# Minibinder design against a phage gp6-like head-tail connector protein

The surface that this binder covered on the phage gp6-like head-tail connector protein had three parts: a helix bearing lysines, an arginine and an exposed leucine; a second helical patch with tyrosine and glutamine; and a long loop region. The binder, 84 residues long, lay across them mainly with its helices 2 and 3.

Target sequence: MNEIIQDLLIDIPKASPNKLELLIKRAINQINNYLNKNFSESDSIKNFKYAIEQIVLDTYLYQQSKQYKDGIVRITEGERSIEYKSTSSTGRVIFTDEVKAMLPTPYVRLMG

Starting binder sequence: SLRRLRNRRIIRREVRIAYRAIKKSKSIDEVFKNEDRFLRKLAKEGLIKSEKQLFDLNTLTGDVFLEPISEKEMEREALRILGL

Co-folded model of the target and the binder:
Amino acid sequence: MNEIIQDLLIDIPKASPNKLELLIKRAINQINNYLNKNFSESDSIKNFKYAIEQIVLDTYLYQQSKQYKDGIVRITEGERSIEYKSTSSTGRVIFTDEVKAMLPTPYVRLMG
Amino acid sequence: SLRRLRNRRIIRREVRIAYRAIKKSKSIDEVFKNEDRFLRKLAKEGLIKSEKQLFDLNTLTGDVFLEPISEKEMEREALRILGL
Repeated sequence: MNEIIQDLLIDIPKASPNKLELLIKRAINQINNYLNKNFSESDSIKNFKYAIEQIVLDTYLYQQSKQYKDGIVRITEGERSIEYKSTSSTGRVIFTDEVKAMLPTPYVRLMG
Repeated sequence: SLRRLRNRRIIRREVRIAYRAIKKSKSIDEVFKNEDRFLRKLAKEGLIKSEKQLFDLNTLTGDVFLEPISEKEMEREALRILGL
């Protein structure tokens, strides 16, 4: 945890450590959901450090730009109702194809 | 319209519940539990129309935990995000 926070503070020195910890935990949830496997926080950090850092950086910078560009991205996914899945792992982070390329192939669900 | 008034009343109620729970949260895991409840309720009521609205609401609930945001500020921002 602290190593990732220190790495991120080099690139975004004005970010609070509490904000970064929140975003790191959201990033871990997103990666676990993508891979279809529940890694512990420590295993996620050990195995996916670079991906976590990139997700947090992308998300933080997007959130900082939100104040200046509110309404620019209001139609990124269309105007349809969203079904919120009940899992707590549905991340609310910027999760790009570039980051997915840093990760292993998702584990297949054995049920199908 | 009556539907807009109903939707604004739902948001006011759910914001009050979520604000109090998030402000009292002792850990990030507790914050995630409380924001998931809030987001699920609004989605079930059909109030969230896009992934951007969902992202912005989730950003707002995180900010409620991290920043000195008031309940009225959370309500105003939630209404703005949802176009109400």

All structures and all gains or losses in binding described here were computed predictions, and none was checked by experiment. Each mutant was compared with the parent sequence, meaning the best design up to that point. Replacements were always made in the binder.

## The edges of the interface

The first mutant combined A to V at position 43, in helix 2, with K to R at position 49, in the following loop. It scored level with the parent sequence and was set aside. Neither original residue had a steady contact. V43 only grazed target Y84 and R49 found no partner, so the interface had little to gain.

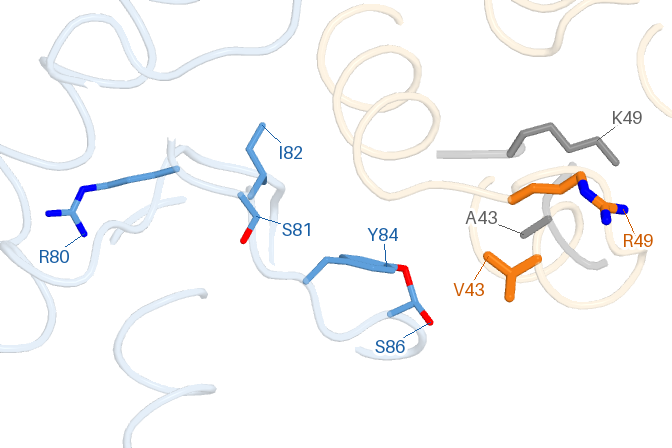
A to V at 43 and K to R at 49 near target I82 and Y84, with old side chains gray, new ones orange and target residues blue. Each close-up shows one of several predicted models, with close polar atoms joined by dashes; only those that persist from model to model count as bonds in the text.

With D to P at position 63, in helix 3, and R to K at position 80, in helix 4, the design scored far below the parent sequence. D63 had formed a salt bridge with target K19, while R80 had no steady partner. The mutant could not be placed reliably on the target, so its contacts are unknown. Proline removes the charge and tends to break helices, making it the likelier cause.

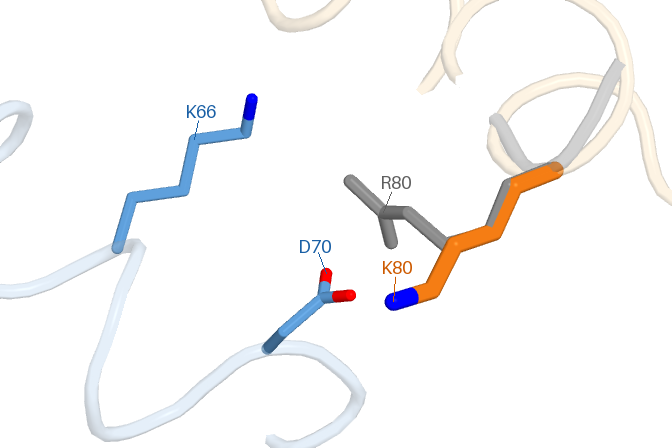
R to K at 80, overlaid on the parent's pose, near target K66 and D70.

## Helix 2 and the target's L22 patch

A single replacement, V to L at position 31 in helix 2, scored above the parent sequence and was carried forward. The valine had made no lasting contact, whereas the longer leucine reached target L22, probably covering more of that exposed hydrophobic side chain. Binder D56 also came to rest against target Y68.

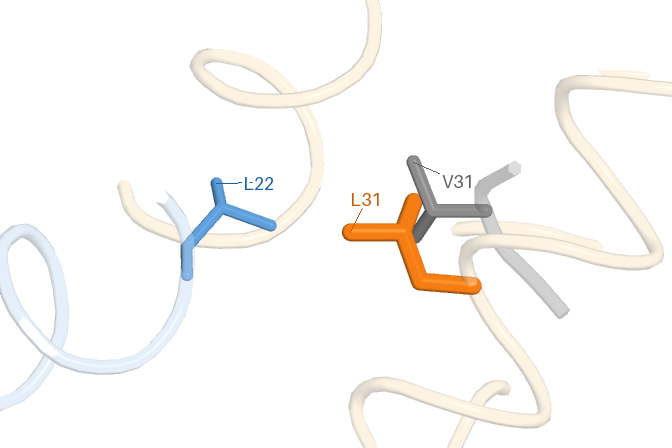
V to L at 31 beside target L22.

Next door, F to Y at position 32 scored below the new parent sequence. F32 had lain across target L22, K25 and R26. The tyrosine kept R26 and met T90 but left the other two, and the binder shifted, pulling its F55 off target T59 and Q63. The added hydroxyl apparently fitted poorly on a patch formed by leucine and the hydrocarbon stems of basic residues.

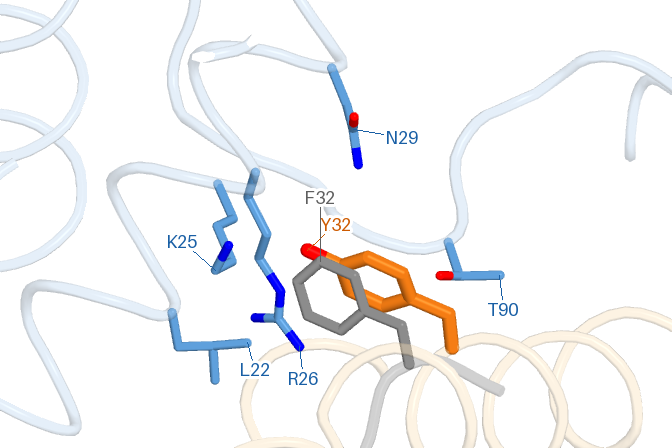
F to Y at 32 among target L22, K25, R26 and T90.

## Polar contacts along helices 2 and 3

Pairing D to Q at position 29, in helix 2, with T to Q at position 59, in helix 3, gave a mutant that scored far below the parent sequence. Neutral Q29 lost the aspartate's salt bridge with target K25. Q59 kept the threonine's contacts with target Q63 and Y68 and added a hydrogen bond to the R92 backbone, but binder F55 lost part of its packing. Lost charge, crowding or both could have been responsible.

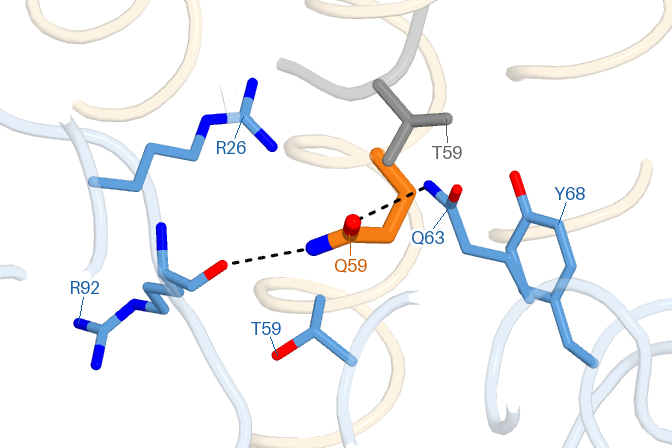
T to Q at 59 with target Q63, Y68 and R92.

Two helix 3 replacements, N to Q at position 58 and V to T at position 64, scored about the same as the parent sequence and were not kept. N58 had hydrogen-bonded to target R26 and leaned on R92. The longer glutamine gave up one bond to R26 but reached the backbone of target S89 and R92, perhaps an even trade. Position 64 stayed out of contact.

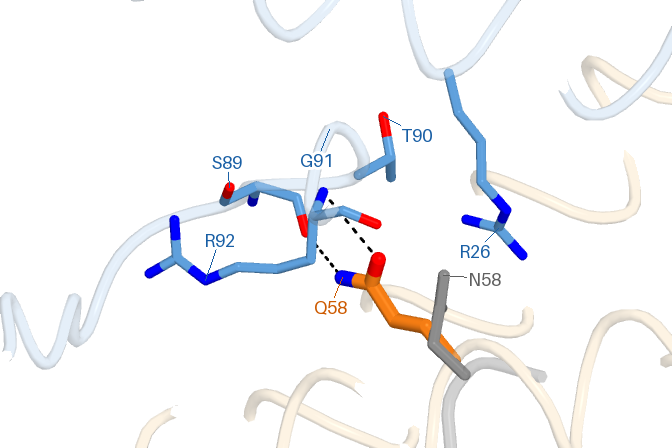
N to Q at 58 between target R26 and the S89 to R92 loop.

N to Q at position 58 then appeared alongside A to Y at position 43. This mutant scored above the parent sequence, and both replacements were retained. Where alanine had reached nothing, the large ring of Y43 lay against target I82 and Y84. Q58 preserved the bonds to target R26 and added one to the R92 backbone, while binder D36 gained bonds to target Y84 and S89. Since Q58 had brought no gain with its earlier partner, the tyrosine plausibly mattered more, though it was never tried alone.

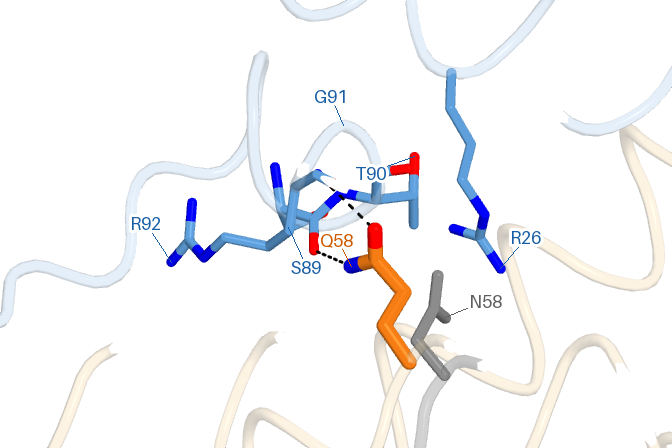
N to Q at 58 with target R26, T90 and R92.

## Packing against the target's helices

I to W at position 28, in helix 2, scored far below the parent sequence. The tryptophan touched the same target residues as isoleucine, E21, L22 and K25, and even hydrogen-bonded to E21. However, binder L31 lost target L22, and binder F32 and Q58 each lost a contact with R26. The bulky ring seems to have held its neighbors away from the surface.

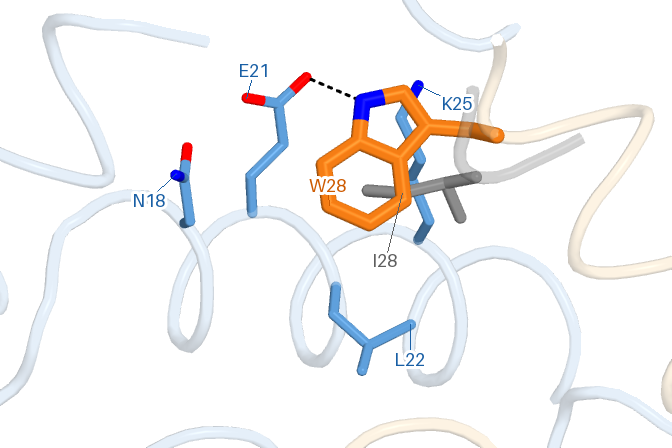
I to W at 28 against target E21, L22 and K25.

The mutant carrying R to K at position 40, in helix 2, and F to Y at position 55, in helix 3, scored below the parent sequence. K40 rested on target Y84 as arginine had. Y55 stayed against target Y62, I75, R92 and V93 but lost the phenylalanine's contacts with T59, Q63 and Y68. A hydroxyl may have been awkward in this enclosed site, although the two replacements were not separated.

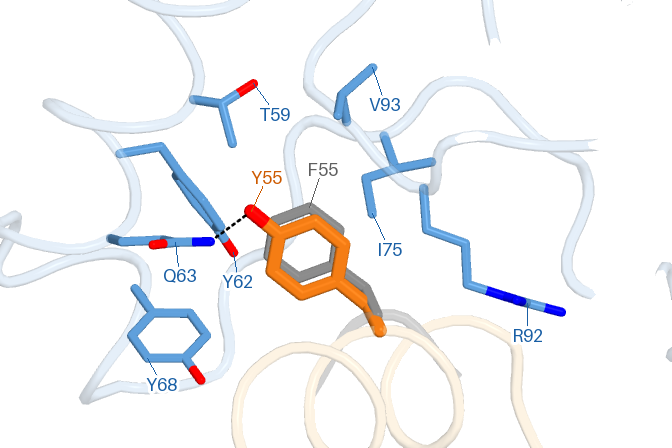
F to Y at 55 among target T59, Y62, Q63, R92 and V93.

Changing I to K at position 28 together with L to Y at position 31 left the design scoring far below the parent sequence. Both new residues kept the old packing and added polar contacts: K28 formed a salt bridge with target E21, and Y31 a hydrogen bond with R26. Yet the binder moved, and its D36 lost the bonds to target Y84. Compact aliphatic side chains appeared to suit this end of helix 2 better than long or bulky ones.

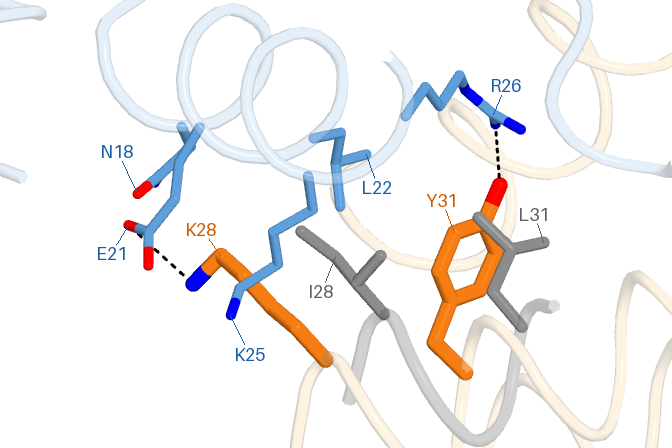
I to K at 28 and L to Y at 31 near target E21, L22 and R26.

## Around target R26 and the neighboring loop

F to Q at position 32, combined with Q to S at position 58, scored below the parent sequence. Q32 merely brushed the surface that phenylalanine had covered, and left target L22 altogether. The short S58 retained backbone-mediated bonds but no longer packed against target R26 or R92. Binder D36 lost its bonds to the target loop as well. Either replacement could have loosened the center of the interface.

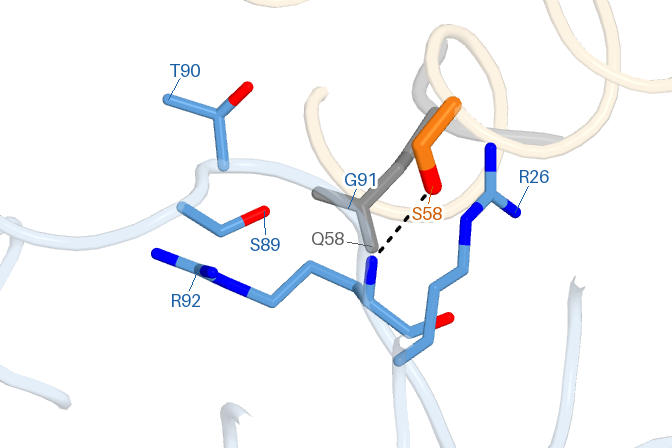
Q to S at 58 near target R26, G91 and R92.

Another mutant had S to P at position 50, in the loop before helix 3, and Q back to N at position 58. It too scored below the parent sequence. Proline lost the serine's faint contact with target I82. N58 still bonded to target R26 and R92 but ceased to pack on R26 and T90, and the binder shifted, separating its D36 from target Y84. A shorter reach at 58 or a stiffer loop might explain this.

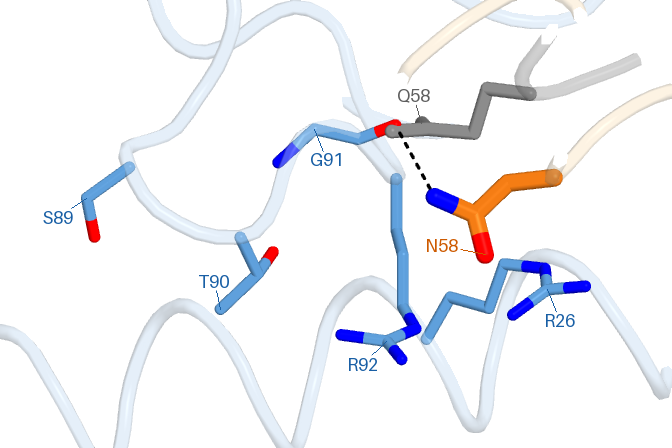
Q to N at 58 near target R26, T90 and R92.

E to N at position 35, in helix 2, came with K to R at position 49, and the pair scored far below the parent sequence. N35 exchanged the glutamate's salt bridge with target R26 for a hydrogen bond to the S89 backbone. Position 49 hardly touched the target with either residue. Because R49 had been tolerated earlier, losing the negative charge beside R26 was the more probable cause.

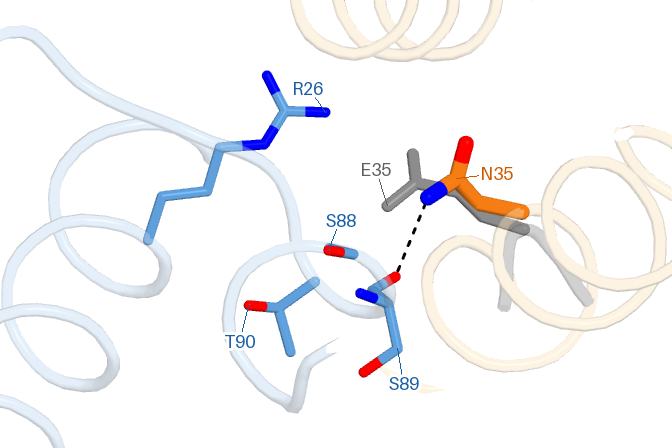
E to N at 35 near target R26 and S89.

## Helix 3 and its partners

Two replacements in helix 3, K to W at position 52 and F to M at position 55, together scored above the parent sequence and were carried forward. K52 had only skimmed target G71 and V73, whereas W52 packed against Y62, R74 and I94. M55 gave up several of the phenylalanine's contacts but kept target Y62, R92 and V93 and added I94. Binder D56 now bonded to target Y62, and binder R80 to the Y68 backbone. The flexible methionine may have made room for the large ring, but neither can be credited alone.

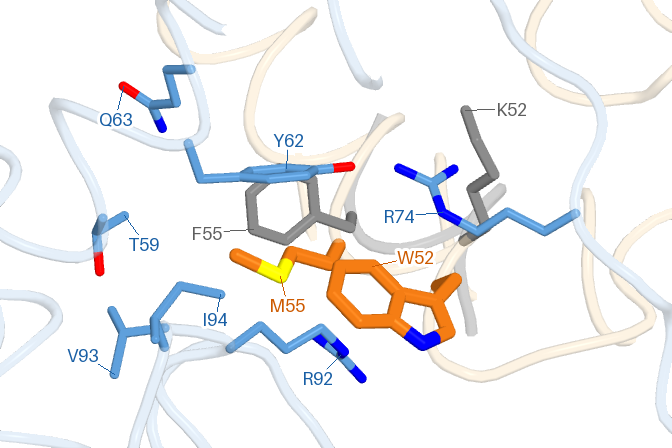
K to W at 52 and F to M at 55 around target Y62, R74, R92 and I94.

With Q to E at position 58 and R to K at position 80, the mutant scored below this parent sequence. E58 gained salt bridges with target R26 and R92 but lost the glutamine's bond to the G91 backbone. K80 lost the arginine's contacts with target Y68 and G71. Glutamate's side chain cannot donate a hydrogen bond, and lysine has a shorter reach than arginine; either might have outweighed the new charge pairing.

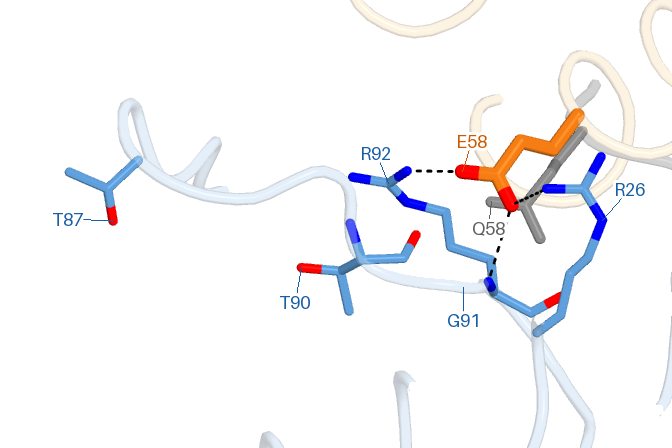
Q to E at 58 between target R26 and R92.

K to L at position 49 plus T to D at position 59 scored far below the parent sequence. L49 turned a glancing contact with target I82 into a backbone hydrogen bond. D59 formed salt bridges with target K19 and K66 but lost the threonine's bond to Q63 and its packing on Y68, and binder D56 also left Y68. As with glutamine at 59, new polar contacts came with poorer packing nearby, suggesting that the small threonine fitted best.

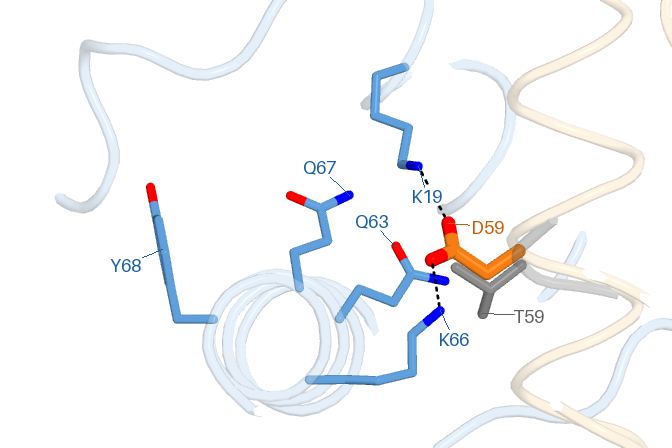
T to D at 59 among target K19, Q63, K66 and Y68.

On its own, D to A at position 63 scored below the parent sequence. Alanine could not replace the salt bridge to target K19, and binder D56, T59 and R80 all lost touch with target Y68. Since alanine suits helices well, the loss probably reflected the missing charge pair, which may have held this part of helix 3 in place.

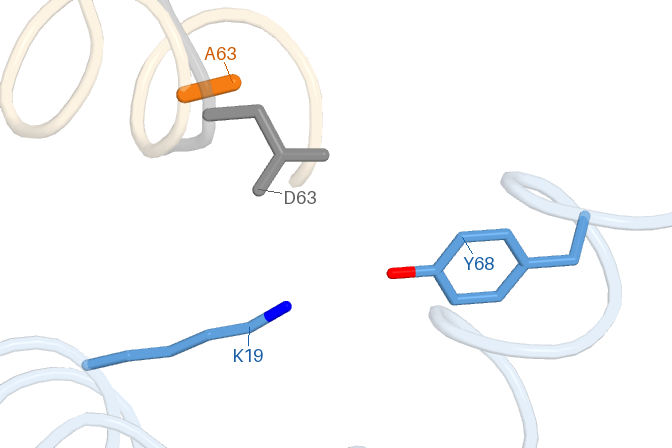
D to A at 63 near target K19 and Y68.

## What the target wants from a binder

The best design carried L31, Y43, W52, M55 and Q58. It scored far above the starting binder, and its interface was predicted with confidence.

Final binder sequence: SLRRLRNRRIIRREVRIAYRAIKKSKSIDELFKNEDRFLRKLYKEGLIKSEWQLMDLQTLTGDVFLEPISEKEMEREALRILGL

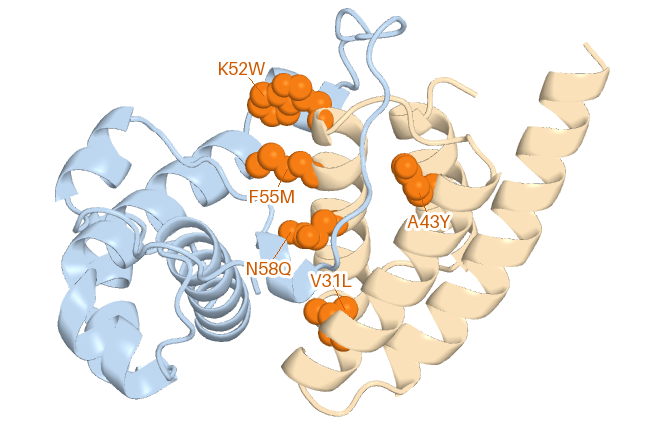
The whole final complex, with the target pale blue, the binder pale orange and side chains that differ from the start as orange spheres.

The predictions favored hydrophobic cover on three patches. Around target L22, they preferred compact aliphatic residues at binder positions 28 and 31 and phenylalanine at 32. Over target I82 and Y84, they favored a tyrosine at 43, beside the existing L39, L54 and hydrogen-bonding D36. Near target Y62 and I94, they favored W52 and M55 as a pair.

Among polar residues, the predictions supported acids at binder positions 35 and 63, facing target R26 and K19, and possibly at 29, facing K25. They also favored a neutral glutamine at 58, spanning R26 and the R92 loop, a small threonine at 59 and perhaps arginine at 80. Most of these preferences came from paired replacements and remain inferences.

The predictions argued against long or bulky residues at 28, added hydroxyls at 32 and 55, proline in helix 3, and removal of the acids. Extra salt bridges or hydrogen bonds brought no predicted benefit in several mutants where the surrounding contacts were disturbed.